# A nanobody interface on a Burkholderiales dioxygenase-domain protein

The surface covered by this nanobody (VHH) consisted of loops, a hydrophobic stretch of strand and a helical patch on an intradiol ring-cleavage dioxygenase domain-containing protein from Burkholderiales. However plausible, the structures and binding effects described here were computed, not measured.

Target sequence, possibly a single domain: MTQFSHDDRRKFIGWLARILMATPLVAVATTKLKPTPAVTVGPFYPPQPMGLPFFGAKALNPLPEGNDLTIGPGGRQSEGEKINLSGRVMNTAGQVLPGIRVEIWQVDARGHYAVEKAADKDPGFTGYGAVRTDAAGRYGFTTIRPQGYARYGGLIKRAAHVHLRVSGGGLTPFATEVWFAGDPGNERDSFISRIDDPQLRDRMLVRLSRVEAGLPAGTFDVVVPDA

Starting nanobody: QVQLQESGGGLVQAGGSLRLSCTYSGQISSIFIVGWFRQAPGKERETVATIWLSDGITQYADAVKGRFTISRDNAKDTVYLEMNSLKPEDTAVYYCASARWNSDGELYVNWGQGTQVTVSS

Predicted complex (target, then binder):
């Protein structure tokens, strides 16, 4: 990208300023980006729920890989509010990481994970997606906005969230979660409320905005920790 | 199969303290969260506190925040509820519960038999 699309007056002044100003090179200390807070994958990770062969729980087979969680077998459409979730994967130096595997998983509109055996799961929702980052470190999914849930007599209570894991490219696999800005459940969800640094806590929140012709969309960037 | 055994209930004066224990046995590698619940006479059972066993993340009901502490001792396969500044309204049967995967991919909740806590004014 070049700056030379400015009007002729600025180009003329800029040319003269370059001739008359010699600026010394200043070594600028680069500030490391803080890594995205880690969150464990939990018991519902579709490739390895509770760690295979743990307790007889079974991985999804085949995994529903791809970027669109809202289209199930046979082209069935999911229930729920469809959204676009996207972002970049980068290191603490701020360099984007291409070719990185990004996985997401979440409950369907009825509050069920794909690995759960439940009669009322939404057959139109895959519950899991996986893509690779492009040359600019970008990933993107079409999914639904999940609801928060209270399950099993109140033993498990969670605000609306999406699980996310990155791997490949020589990385130590890294997992985290995405919460939704403005969700009243966030204050009572210890997985996010335990994060003391308010700037880091704010980075865990996706902000959905509606594009007139498109789905609501939000951005969640991932900063992987140093090896 | 997982078995849960509560202990530590009893009669205590208002302002006092008690420590409840929940010891789990059997296929204990199958559990991942333990919680304390309580039920007072004529009321519905309510969540008091929960703890995720692998990372120690805890959650509390508003009514007990700052007074009760849930903790774990993985070496003893035990979860504790330390109850301080007890009030008469804390009087209830306290139950321990846990969630586990079964071999068919279903989540099950196991319950203990309960231990009575009575707080006198």
């Amino acid at each position: 990208m070049t700056q030379f699309s400015h009007d002729d007056r600025r180009k003329f002044i800029g040319w003269l300023a370059r001739i008359l100003m010699a600026t010394p090179l200043v070594a600028v200390a680069t500030t490391k980006l803080k890594p995205t807070p880690a969150v464990t994958v939990g018991p519902f990770y579709p490739p390895q729920p509770m760690g295979l062969p743990f307790f007889g729980a079974k991985a999804l087979n085949p995994l529903p890989e791809g970027n669109d969680l809202t289209i199930g077998p046979g082209g069935r459409q999911s229930e729920g509010e469809k959204i676009n979730l996207s972002g970049r994967v980068m290191n603490t130096a701020g360099q984007v990481l291409p070719g990185i595997r990004v996985e997401i998983w979440q409950v369907d509109a009825r509050g069920h994970y794909a690995v759960e055996k439940a009669a009322d799961k939404d057959p139109g929702f895959t519950g899991y997606g996986a893509v690779r980052t492009d040359a600019a470190g970008r990933y993107g999914f079409t999914t639904i906005r999940p609801q928060g849930y209270a399950r099993y007599g109140g033993l498990i209570k969670r605000a609306a969230h999406v699980h996310l894991r990155v791997s490949g490219g020589g990385l130590t696999p890294f997992a985290t979660e995405v919460w939704f800005a403005g969700d009243p459940g966030n204050e009572r969800d210890s997985f996010i409320s335990r994060i003391d640094d308010p700037q880091l806590r704010d980075r865990m929140l996706v902000r959905l905005s509606r594009v007139e012709a498109g789905l609501p969309a939000g951005t969640f960037d991932v900063v992987v920790p140093d090896a | 199969q997982v078995q849960l055994q509560e202990s530590g209930g009893g009669l205590v004066q208002a302002g006092g303290s008690l420590r409840l224990s929940c010891t789990y046995s059997g296929q204990i590698s199958s559990i991942f969260i333990v919680g304390w619940f309580r039920q007072a006479p004529g009321k519905e059972r309510e969540t008091v506190a929960t703890i995720w066993l692998s990372d120690g993340i805890t959650q509390y009901a508003d009514a007990v925040k700052g007074r009760f502490t849930i903790s774990r001792d993985n070496a003893k396969d035990t979860v504790y509820l330390e109850m301080n500044s007890l009030k008469p309204e804390d009087t209830a049967v306290y139950y321990c519960a846990s969630a586990r995967w079964n071999s068919d991919g279903e989540l099950y909740v196991n319950w203990g038999q309960g231990t009575q806590v009575t707080v006198s004014s």

Residues were numbered sequentially along each chain, not by antibody convention. Each trial changed the best nanobody so far, called the reference, and was compared with it.

## CDR3 and the flanking loops

Trial 1 changed leucine 107 to isoleucine and gave a better predicted binder. Both CDR3 side chains lay against target Phe44 and Tyr152, while binder Ala97 gained a contact with target Leu155. The different branching may have settled the loop more snugly, and this variant became the reference.

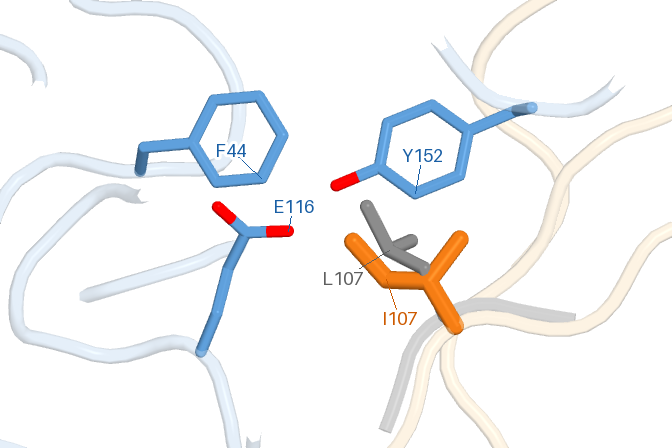
Leucine 107 to isoleucine beside target Phe44, Glu116 and Tyr152, with the old side chain gray, the new one orange and target residues blue. Only one of the repeated predictions is pictured each time, with dashes for its possible hydrogen bonds; the text goes by what most predictions agree on, which may be fewer bonds.

Trial 2 combined serine 30 to isoleucine, isoleucine 57 to threonine and aspartate 104 to phenylalanine, and was predicted to destabilize the complex greatly. In the reference, Ser30 met target Phe55, Ile57 covered target Ser190, Phe191 and Arg194, and Asp104 grazed target Gly56 and Lys117. The variant could not be placed reliably, so lost hydrophobic cover at position 57 was only one possible cause.

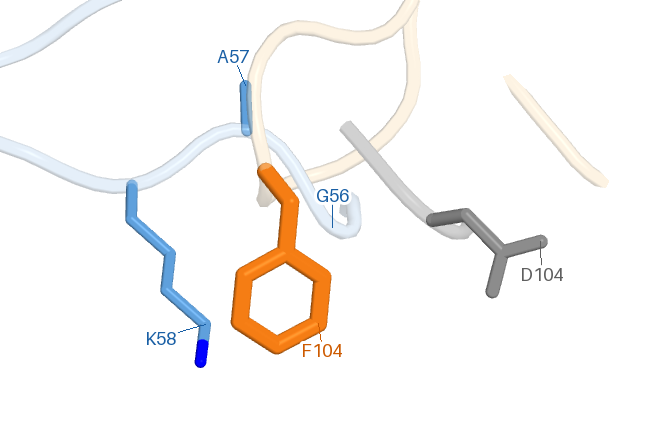
Aspartate 104 to phenylalanine, overlaid on the reference pose near target Gly56, Ala57 and Lys58.

In trial 3, serine 98 to valine, serine 103 to asparagine and glutamate 106 to lysine made a far poorer predicted binder. The serines had only skimmed the target, whereas Glu106 had rested against target Lys117. A lysine there might have been repelled, but no dependable model of the complex emerged.

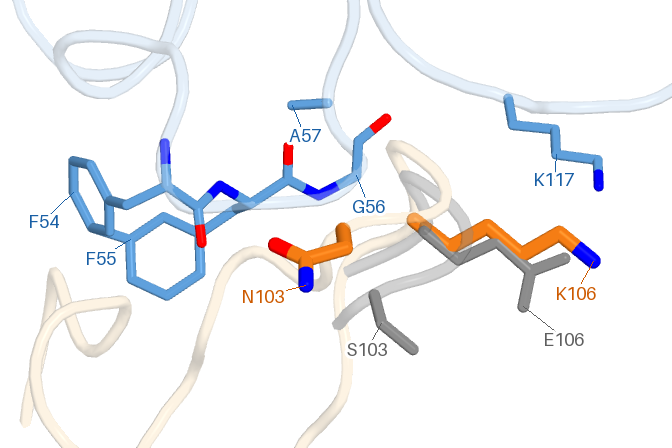
Glutamate 106 to lysine and serine 103 to asparagine, overlaid on the reference pose near target Phe55, Gly56 and Lys117.

With serine 29 to glutamate, aspartate 55 to glutamine and glutamine 59 to tyrosine, trial 4 was expected to yield a much weaker binder. Ser29 had contacted target Phe54, Asp55 had hydrogen-bonded to target Thr40, and Gln59 to the backbone of target Lys157 and Arg188. Disruption of these bonds was plausible, although the variant's placement was uncertain.

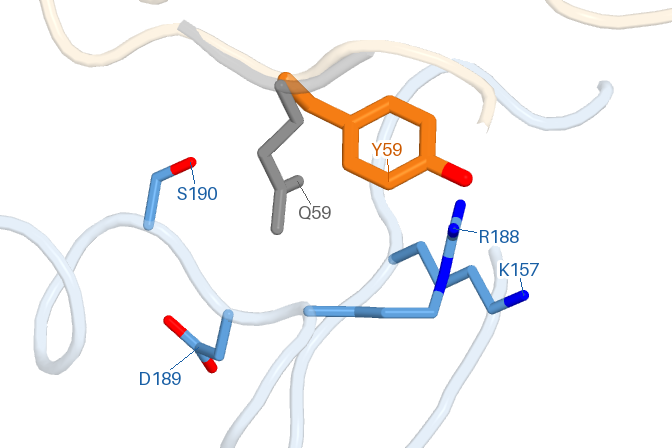
Glutamine 59 to tyrosine, superimposed on the reference pose beside target Lys157, Arg188 and Ser190.

Trial 5, valine 109 to isoleucine, produced a poorer predicted binder. Either residue contacted target Tyr152 and Leu155, so the contacts did not explain the cost of the extra carbon.

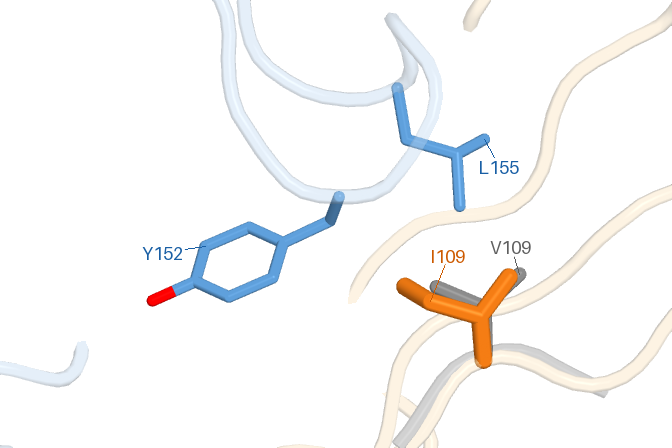
Valine 109 to isoleucine beside target Tyr152 and Leu155.

Trial 6 introduced arginine 100 to serine, tryptophan 101 to arginine and aspartate 104 to tyrosine, together predicted to stabilize the complex. Trp101 had lain against target Phe44, Ala57 and Val115; Arg101 instead contacted target Pro43 and hydrogen-bonded to the backbone of Pro43 and Tyr45. Position 100 made no lasting contact in either form, and Tyr104 only brushed target Pro53. Arginine's ability to donate hydrogen bonds to backbone carbonyls offered a likely explanation, but it was not tested alone. All three changes joined Ile107 in the new reference.

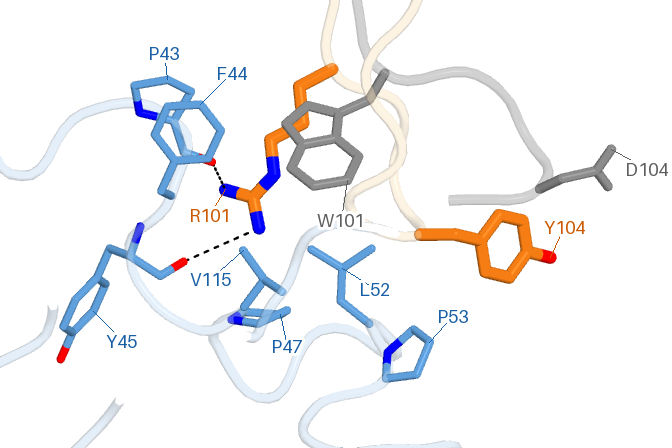
Tryptophan 101 to arginine and aspartate 104 to tyrosine near target Pro43, Phe44, Tyr45 and Pro53.

## The hydrophobic centre and its neighbours

Trial 7 changed glycine 35 to leucine, glutamine 59 to tyrosine and glycine 105 to methionine, giving a far poorer predicted binder. The nanobody adopted a different orientation. Where the glycines had scarcely reached the target, Leu35 met its Leu155 and Ile156, and Met105 its Val115. Tyr59 lay against target Ser190, Phe191 and Arg194 without glutamine's hydrogen bonds, and the added nonpolar contacts apparently did not compensate for the rearrangement.

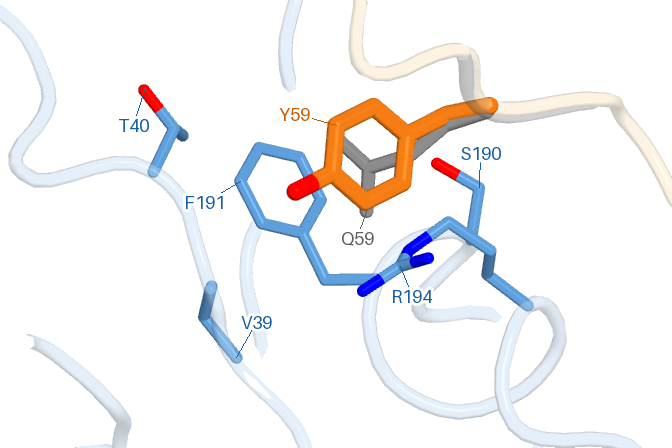
Glutamine 59 to tyrosine near target Ser190, Phe191 and Arg194, with the old binder overlaid on the new pose.

Isoleucine 107 to glutamate, in trial 8, was predicted to destabilize the complex severely. Ile107 had sat against the rings of target Phe44 and Tyr152. No reliable arrangement was found for the variant, but a site that accepted leucine and isoleucine probably disfavored burying a charge.

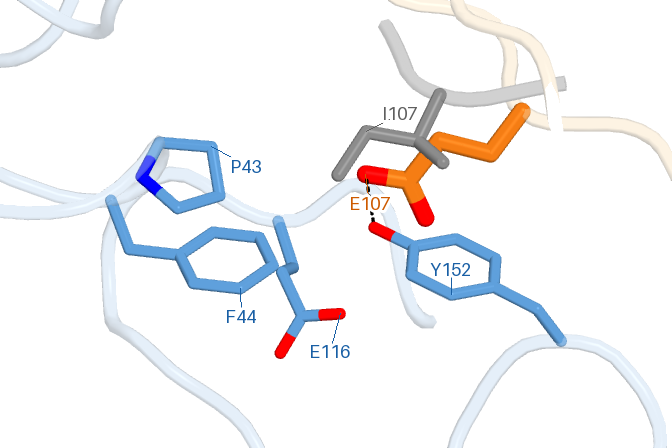
Isoleucine 107 to glutamate beside target Phe44, Glu116 and Tyr152.

Trial 9 brought together phenylalanine 32 to glutamine, threonine 50 to asparagine and isoleucine 57 to phenylalanine; a much weaker binder was expected. Phe32 had covered target Pro43 and Ile156, Thr50 had met target Leu155, and Ile57 had rested on the helical patch. Greater polarity at the centre or bulk at position 57 could have been responsible, but the new contacts were unresolved.

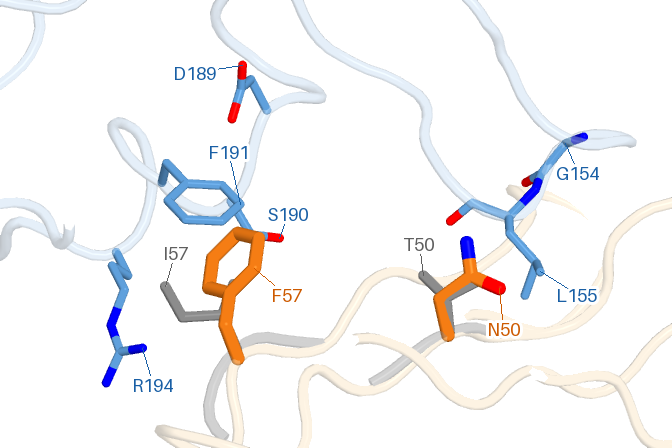
Isoleucine 57 to phenylalanine and threonine 50 to asparagine, overlaid on the reference pose near target Leu155, Ser190, Phe191 and Arg194.

In trial 10, isoleucine 33 to leucine, isoleucine 57 to serine and the reversion of serine 100 to arginine gave a far poorer predicted binder. Ile33 had fitted against target Leu155 and Ile156 and Ile57 against the helical patch, while Ser100 had no steady partner. Altering both hydrophobic contacts may have been costly, though no trustworthy structure was available to show this.

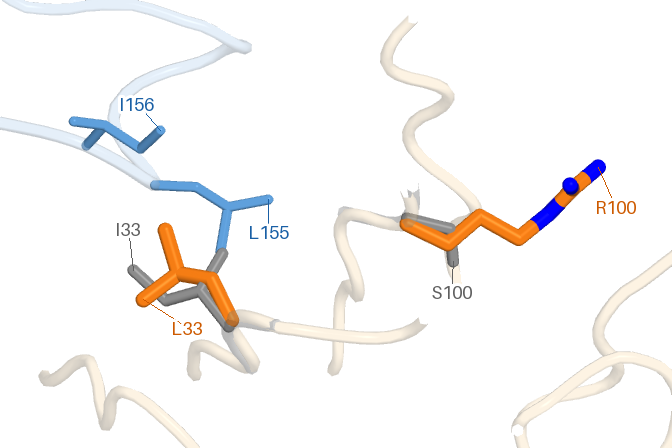
Isoleucine 33 to leucine and serine 100 to arginine, superimposed on the reference pose with target Leu155 and Ile156.

## Along the helical patch and the strand

Trial 11 changed aspartate 55 to asparagine and was predicted to destabilize the complex greatly. In this reference, Asp55 made only glancing contact with target Thr40, Phe191 and Arg194, which did not account for so large an effect. Its negative charge may have complemented Arg194, but the variant could not be positioned with confidence.

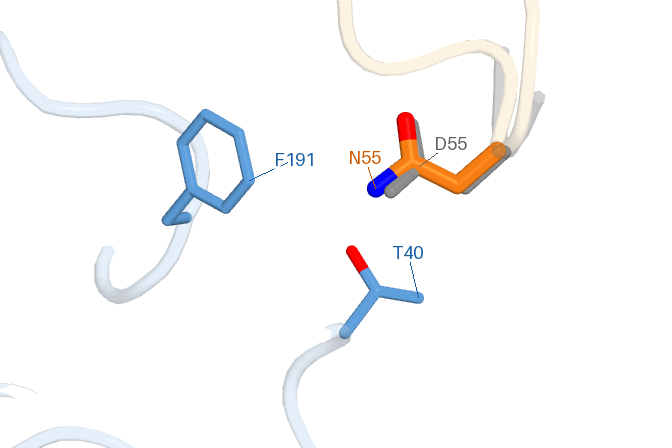
Aspartate 55 to asparagine, overlaid on the reference pose near target Thr40 and Phe191.

Alanine 97 to tryptophan, in trial 12, was expected to make a much weaker binder. Alanine had contacted target Leu155, and tryptophan also reached Tyr152 and Gly153. Binder Thr47 gained a hydrogen bond to the backbone of target Gly153, but binder Phe37 lost its contacts with target Gly153, Gly154 and Leu155. The bulky indole seemingly wedged this segment away from the framework.

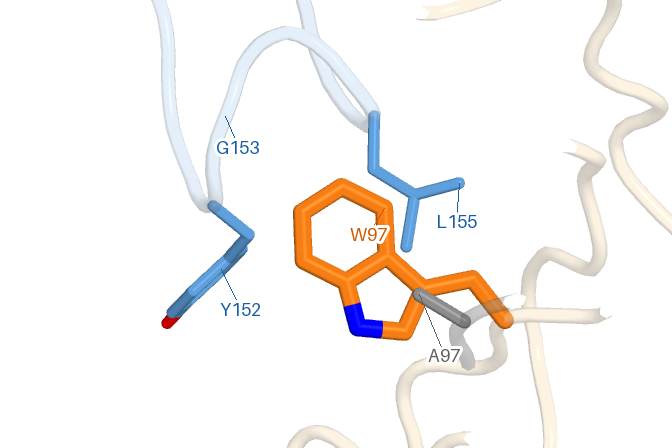
Alanine 97 to tryptophan beside target Tyr152, Gly153 and Leu155.

Trial 13, glutamine 59 to alanine, gave a far poorer predicted binder. Its placement was unreliable, but a methyl group could not have replaced the amide that bonded to the backbone of target Lys157 and Arg188. This isolated change suggested that the bridge mattered, consistent with both trials containing Tyr59.

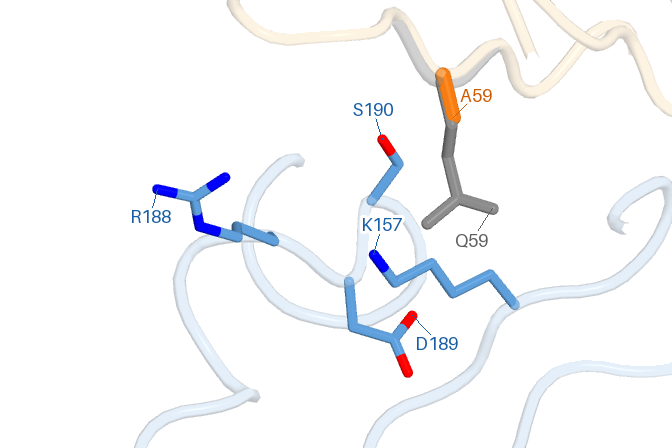
Glutamine 59 to alanine, superimposed on the reference pose beside target Lys157, Arg188 and Ser190.

Trial 14 combined isoleucine 57 to valine, serine 98 to phenylalanine and tyrosine 104 to arginine, and was predicted to destabilize the complex sharply. Valine may have covered target Ser190, Phe191 and Arg194 less fully, or phenylalanine may have crowded target Leu155, which Ser98 had grazed. Tyr104 had been peripheral. Without a reliable structure or single changes, these effects were inseparable.

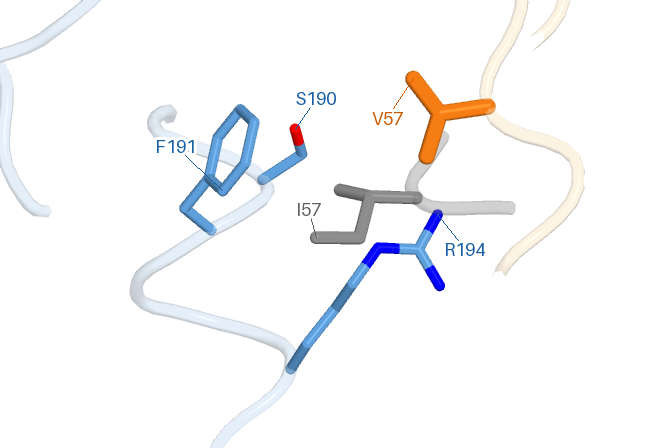
Isoleucine 57 to valine beside target Ser190, Phe191 and Arg194.

After phenylalanine 32 to tyrosine in trial 15, the nanobody was expected to be a much weaker binder. The ring kept its contact with target Pro43 but lost Ile156, the nanobody shifted, and its Ala97 parted from target Leu155. The added hydroxyl was probably hard to accommodate in this nonpolar site.

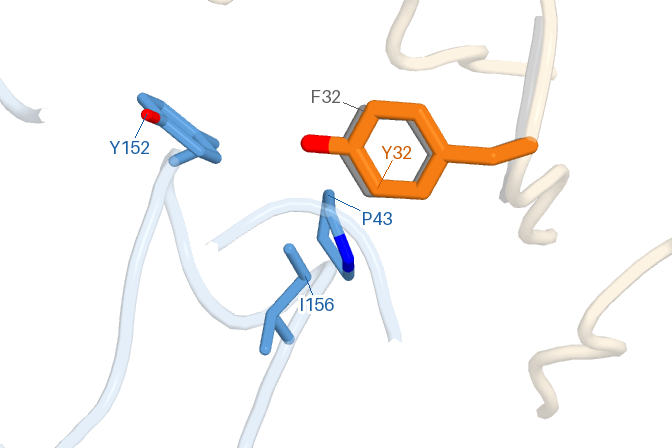
Phenylalanine 32 to tyrosine beside target Pro43, Tyr152 and Ile156.

## The whole interface

The best design came from trial 6 and was a far better predicted binder than the start, with a confidently modelled interface. It carried leucine 107 to isoleucine, arginine 100 to serine, tryptophan 101 to arginine and aspartate 104 to tyrosine.

Final nanobody: QVQLQESGGGLVQAGGSLRLSCTYSGQISSIFIVGWFRQAPGKERETVATIWLSDGITQYADAVKGRFTISRDNAKDTVYLEMNSLKPEDTAVYYCASASRNSYGEIYVNWGQGTQVTVSS

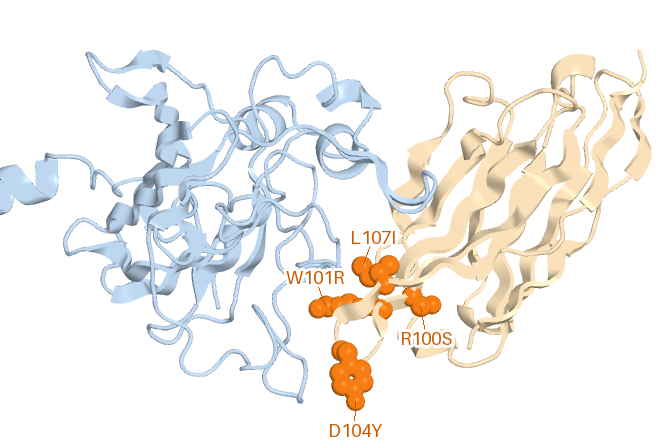
The final complex, with the target pale blue, the binder pale orange and side chains that differ from the start as orange spheres.

The predictions favored a close, largely nonpolar fit around target Leu155 and Ile156, supplied by binder Phe32, Ile33, Phe37, Thr50, Trp52, a small Ala97 and Val109. Against target Phe44 and Tyr152, they preferred isoleucine at position 107. Binder Ile57 covered the helical patch, and every replacement fared far worse, though always alongside other changes.

Around this centre, the favored design used polar side chains to reach the target's backbone: Gln59 to Lys157 and Arg188 and, with less direct support, Arg101 to Pro43 and Tyr45. Aspartate was preferred to asparagine at position 55, while binder Asp62 and Glu106 formed modelled salt bridges with target Arg188 and Lys117, respectively. The predictions disfavored extra bulk at binder positions 97 and 109, a hydroxyl on the ring at 32, a negative charge at 107 and loss of the amide at 59.